Side-chain edits in a nanobody designed against a Saccharibacteria deaminase

The site poses a problem of mixed chemistry: nonpolar side chains on a helix lie among charged ones, beside loops rich in acidic residues. A binder has to cover the former without stranding the latter away from water or a partner. The target was a CMP/dCMP-type deaminase domain-containing protein from unclassified Candidatus Saccharibacteria, possibly one domain of it, and the binder was a 124-residue nanobody. All structures were computed, and whether an edit strengthened, weakened or maintained binding was likewise predicted, not measured.

Target sequence: MMRSRDHAKLLEDAIAYTMARYEPNRHHVICVLATGRKLYRASHLDTSGGLDVCAEPIALSNAISEGDEDFVSLISVAWDGNDDTEPWVITPCGNCRQILSEYAPNLRVIIDGDTLETATIAELLPYPYSK

Starting nanobody: QVQLVESGGGLVQAGGSLRLSCAASERTSSRLVRGWFRQAPGKEREFVAAIRLLLDTTDYADSVKGRFTISRDNNKNTISLQMNSLKPEDTAVYYCAAGPPLTDDYRAEDFKHWGQGTQVTVSS

In silico complex, binder last:
């Protein structure tokens, strides 16, 4: 179980990466997925016509592609590019909660950027789709 | 806009001490990195010290380790630099800065907000 300091490090990494990769209407949401081995980062893809790709499945796929399925925790942040604001924690959408429930059922998701409180996938999606 | 204001500079003899303070606007997040840089005449601005407020960790340039201490005051928007055992080579304009979390090193170009600078002069 990760400690609050480890989650603070995850948040700092997500903030840094989000601000470095920000581009309005293209990439403004970053997911950082921590495994027992390393951090996997992904930007969402913001497109026209409802073809957006969330950052969480991409980060998950990055880890799987490297043969790493020791999923521990995940954080997603958004930013509006305004110098007067800072990136803020968001929670996965319902589609991503379903994907995470199937691939990383023991994953803990950071749900609050001030307290670093976490939730399990089961808490975020108590009645997942099945058959 | 974030605004940073330094104070505490001045003239001091070698071996002496000074304490610099950097006040920031209320819009400055405790989640950013706060740091100090310095610039001697004819030289490039160089890293001195940083505090990662989210992690509560500090980093220092090799030239000041053991002599300088960066800290956060009880006021969340004020960062201080205690400079002890000052040497003539510490003479410079000291700038406070704030920027996003950094990955590896503290490059001046990675900091978005800068103070106007305060002169520190160490006489022999």

Numbering runs sequentially along each chain, not by an antibody scheme. In the starting model, binder CDR1 met the target's E86 and D114 and nearby helix residues, CDR2 covered the helix around target E12, and CDR3 reached from that helix to target D83. Each step edited the working design, the best so far, and was compared with it.

Step 1, L55→R in CDR2, scored level with the working design and was not kept. The leucine had rested against target A8, K9 and E12. Arginine gave up A8 and formed a salt bridge with E12, but placed its positive charge near K9. Attraction and repulsion may have roughly cancelled.

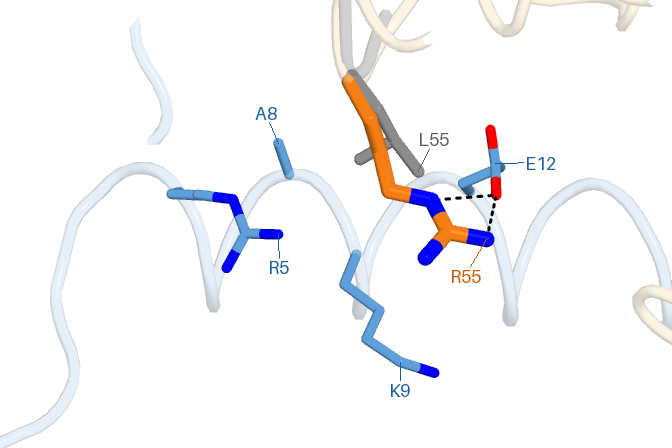
L55→R beside target A8, K9 and E12, with the old side chain gray, the new one orange and target residues blue. Here and below, any dashes link polar atoms that lie close in one sampled model; the text counts only contacts that most of the models share.

Step 2, R52→K in CDR2, scored below the working design. The arginine had formed a salt bridge with target E12, and the variant could not be placed reliably on the target. Since lysine retains the charge, the reach or the multiple hydrogen-bond donors of arginine probably mattered.

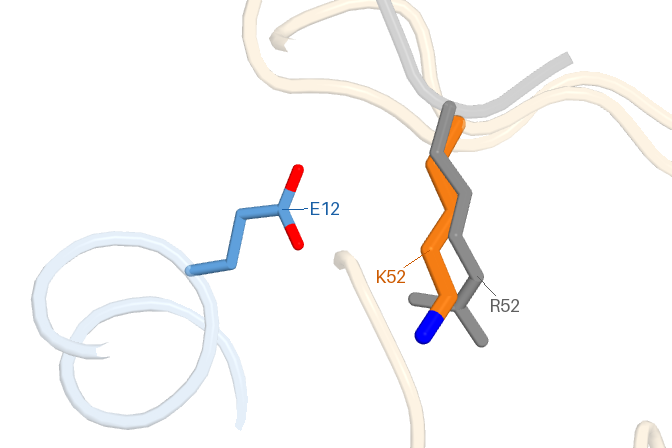
R52→K near target E12.

In step 3, P101→Y in CDR3 was far inferior by the score. Proline had fitted against target E12, I15 and A16, and no dependable binding arrangement emerged with tyrosine. A large, rigid aromatic ring may have been hard to accommodate so close to the helix.

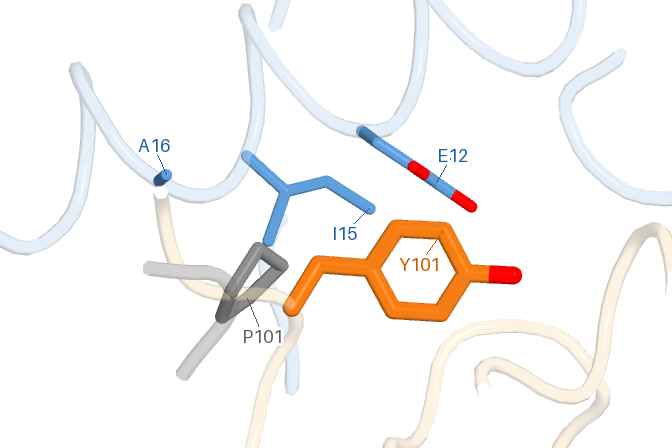
P101→Y near target E12, I15 and A16.

Step 4, L55→E, scored far below the working design. The leucine's contacts with target A8, K9 and E12 gave way to an uncertain placement. Although glutamate might have paired with K9, it would also have approached E12, and repulsion there could explain why it fared so differently from arginine.

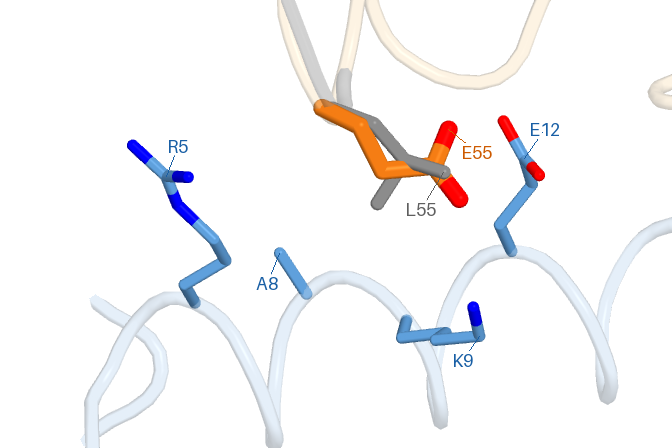
L55→E, laid onto the earlier design's pose, with target A8, K9 and E12.

With P100→K in CDR3, step 5 was far inferior by the score. Proline had touched target M19, whereas the lysine variant had no well-defined position. The edit put a charge against a nonpolar side chain and removed a backbone restraint, either of which could have been costly.

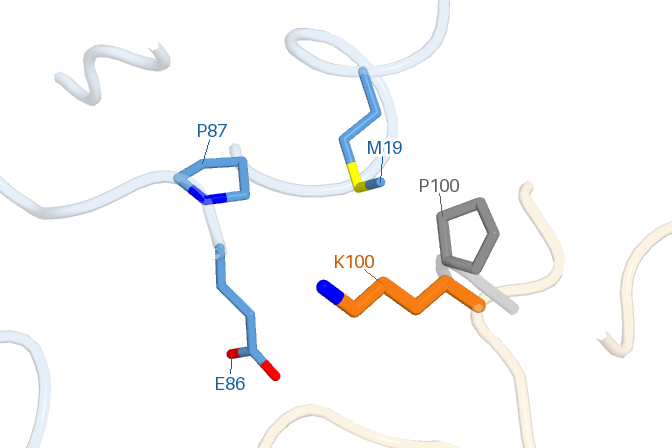
P100→K near target M19, E86 and P87.

Step 6 combined R31→T + P101→A and scored below the working design. In CDR1, R31 had lain against target L11, I15 and E86, hydrogen-bonded to the G113 backbone and formed a salt bridge with D114. Threonine is too short and lacks the charge to do all this, while alanine offers the helix less surface than proline. The modelled complex was unreliable, and neither edit could be singled out.

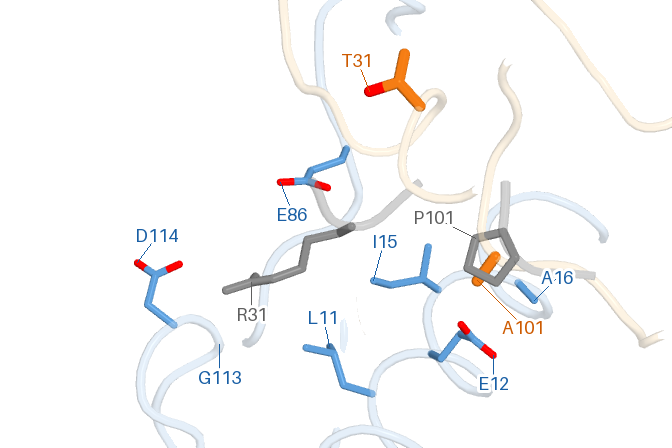
R31→T + P101→A, laid onto the earlier design's pose, with target L11, E12, I15, A16, E86 and D114.

Step 7, L54→F in CDR2, was inferior by the score. Leucine had nestled against target A8, L11 and E12, and the variant's placement was doubtful. Both side chains are hydrophobic, so size or shape was the likelier difficulty.

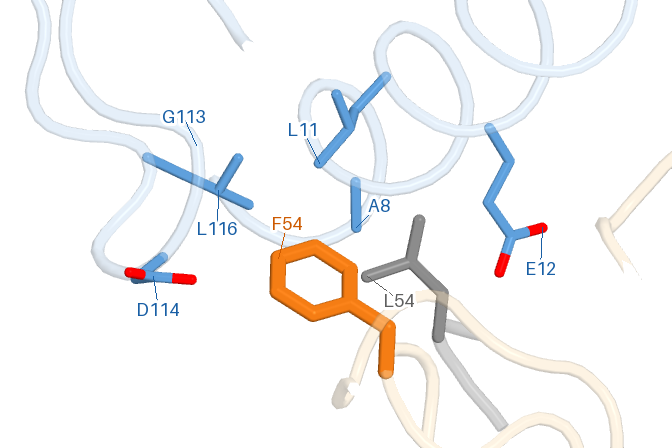
L54→F near target A8, L11, E12 and L116.

At the neighboring position, L55→F in step 8 scored far below the working design. No trustworthy arrangement replaced the leucine's contacts with target A8, K9 and E12. Taken together, the variants suggested that this position accepted a flexible aliphatic or basic chain, but neither an acid nor a rigid ring.

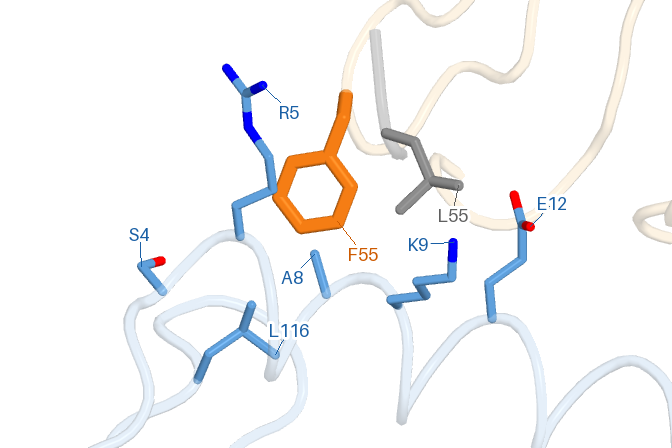
L55→F, laid onto the earlier design's pose, with target R5, A8, K9 and E12.

Step 9, R52→A + P101→D, was far inferior by the score. It removed the arginine paired with target E12 and put an acid where proline had touched E12, I15 and A16. The variant found no convincing position. Both edits plausibly worsened the electrostatics around E12, but their shares were not separable.

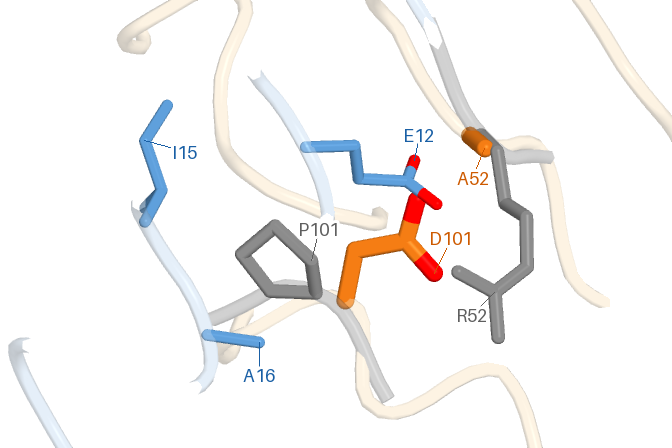
R52→A + P101→D, laid onto the earlier design's pose, with target E12, I15 and A16.

In step 10, P101→G scored below the working design. Glycine had no side chain to replace the proline against target E12, I15 and A16, and the complex was poorly defined. Lost nonpolar surface and a looser loop were both possible causes.

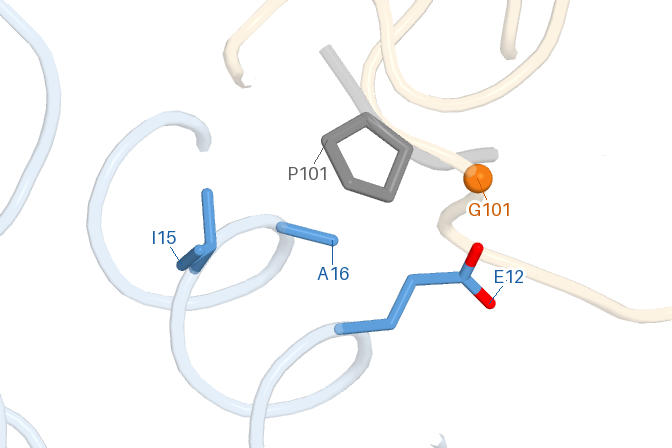
P101→G near target E12, I15 and A16.

Step 11, R27→Y in CDR1, left the score essentially unchanged and was not kept. Arginine had only grazed target D84, and tyrosine made no persistent contact. The position apparently contributed little, despite the acid nearby.

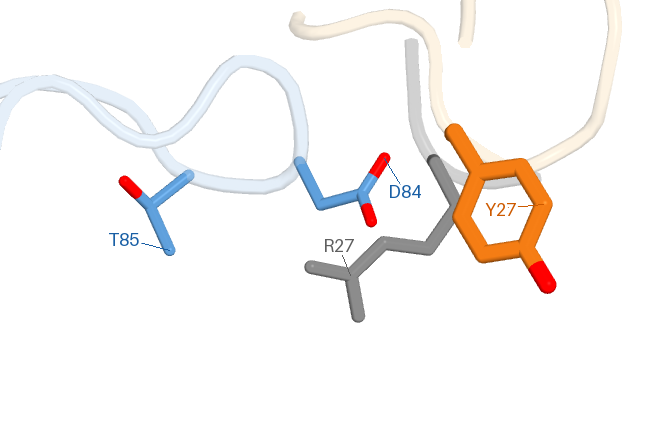
R27→Y near target D84 and T85.

Step 12, P101→L + K112→R in CDR3, scored above the working design, and both edits were carried forward. R112 kept the lysine's salt bridge with target D83 and added contact with M19. L101 merely brushed target A16, but binder P100 now met A16 and binder L102 met Y17. Binder L54 lost target A8, and binder R52 came near the like charge of K9. Broader CDR3 coverage may have outweighed these costs, although neither edit could be credited alone. Proline at 101 was evidently replaceable, at least by an aliphatic residue in this pairing.

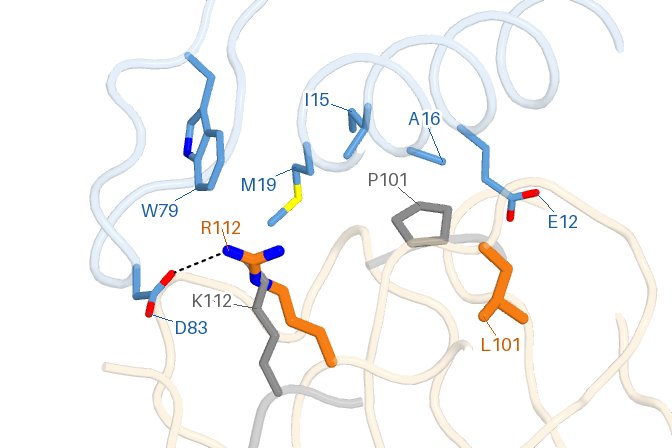
P101→L + K112→R with target E12, I15, A16, M19, W79 and D83.

Step 13, S29→L in CDR1, was superior by the score and joined the working design. Serine by now touched target E86 only lightly, as did leucine. The gains lay next door: binder S30 and R31 formed backbone hydrogen bonds with E86, and R31 bonded to the backbone of target P87, although binder L102 lost Y17. Leucine probably acted indirectly, through the seating of CDR1.

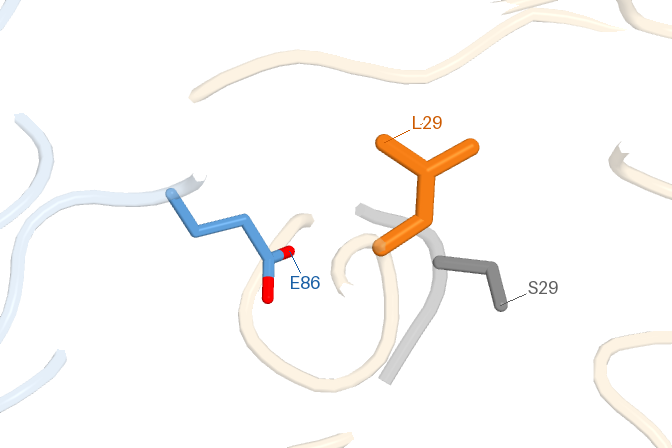
S29→L beside target E86.

With L29→R + R112→K, step 14 scored below the working design. R29 leaned against target E86, but K112 held neither of the arginine's contacts with M19 and D83. Binder R31 lost its hydrogen bonds to E86 and P87 and its side-chain packing against G113. New contacts from binder L102 to target Y17 and binder D104 to target K9 apparently did not compensate. Either edit, or both, could have been responsible.

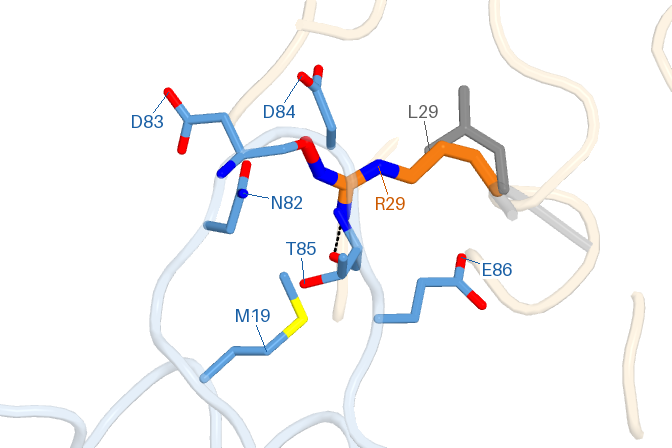
L29→R with target residues including M19, D83, D84 and E86.

Step 15 applied L54→F to the current working design and was far inferior by the score. Leucine had touched target L11 and E12, whereas phenylalanine reached A8, L11 and L116. Binder R31 gained L11 but lost its P87 hydrogen bond and its packing against G113, and binder L32 lost E86. The ring may have displaced CDR1, consistent with the size problem inferred in step 7.

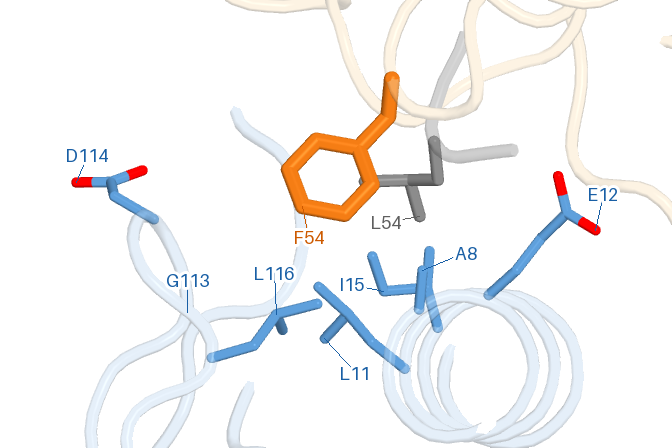
L54→F with target A8, L11, E12, G113 and L116.

In step 16, H113→F in CDR3 scored on a par with the working design and was not adopted. Both rings lay against target D83, suggesting that histidine's polarity was unimportant there. Binder L102 gained target Y17, while binder L32 lost E86 and binder R112 lost M19.

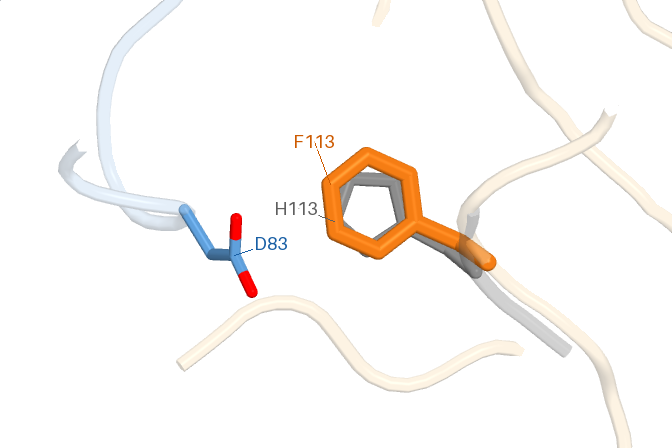
H113→F beside target D83.

Step 17, T103→D in CDR3, scored above the working design and was retained. Threonine had made no lasting contact, whereas aspartate hydrogen-bonded to target Y17, its carboxylate being a good acceptor for a tyrosine hydroxyl. Binder L102 also settled against Y17, and binder D104 formed a salt bridge with target K9, albeit near the like charge of E12. The new bond may have steadied this stretch of the loop.

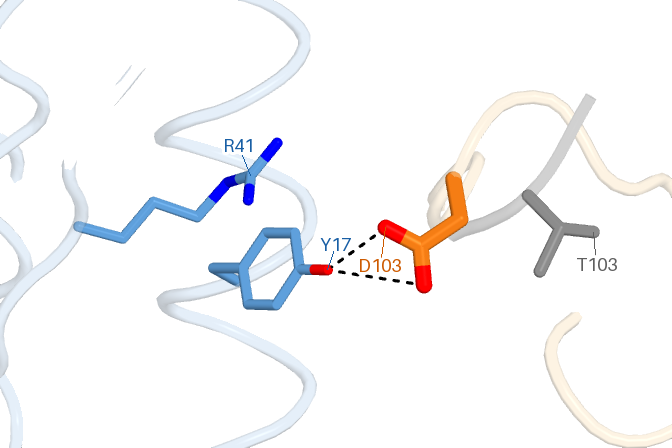
T103→D near target Y17 and R41.

Step 18, R31→M, scored far below the working design. Arginine had lain against target I15, E86 and G113, hydrogen-bonded with E86, P87 and G113, and paired with D114. Methionine kept no stable contact, and the binder shifted. Binder T28 and L29 picked up target E86 and I15, respectively, but binder V2 lost D84 and binder L32 lost M19 and its E86 hydrogen bond. A long nonpolar chain was insufficient, suggesting that the charged, hydrogen-bonding tip anchored the loop.

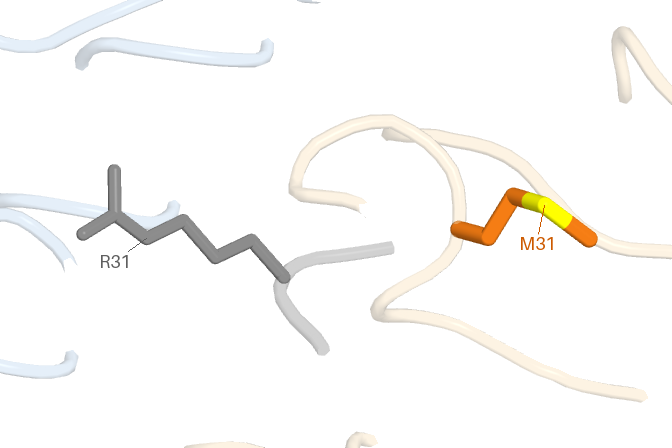
R31→M with the old binder laid onto the new pose, where no target residue is close enough to be drawn.

The best design overall came from step 17 and carried S29→L + P101→L + T103→D + K112→R. It scored far above the starting nanobody, and its interface was predicted with moderate confidence.

Final nanobody: QVQLVESGGGLVQAGGSLRLSCAASERTLSRLVRGWFRQAPGKEREFVAAIRLLLDTTDYADSVKGRFTISRDNNKNTISLQMNSLKPEDTAVYYCAAGPLLDDDYRAEDFRHWGQGTQVTVSS

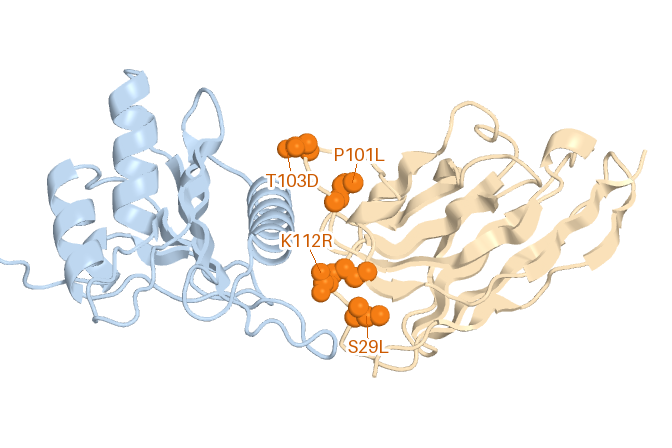
The whole final complex, with the target pale blue, the binder pale orange and side chains that differ from the start as orange spheres.

For this target, the predictions favored basic side chains at three acidic points: binder R31 at target D114, R52 at E12 and R112 at D83. Arginine was preferred to methionine at 31 and to lysine at 52, while its advantage at 112 was seen only alongside other edits. The target loop spanning D84 to P87 was held largely through hydrogen bonds involving backbone, made by binder Q1, V2 and residues 30 to 32, with leucine at 29 apparently helping indirectly.

Along the target helix, the models favored moderately sized nonpolar residues: binder L54 and L55 over the stretch from A8 to E12, and P100 and L102 over A16 to A20, with proline or leucine at 101. Binder acids found partners at target Y17, through D103, and K9, through D104. Positions 27 and 113 tolerated the one substitution tried at each. The predictions argued against aromatic rings at 54, 55 and 101, glycine at 101, lysine at 100, glutamate at 55 and probably aspartate at 101, and above all against edits that loosened the contacts around binder R31.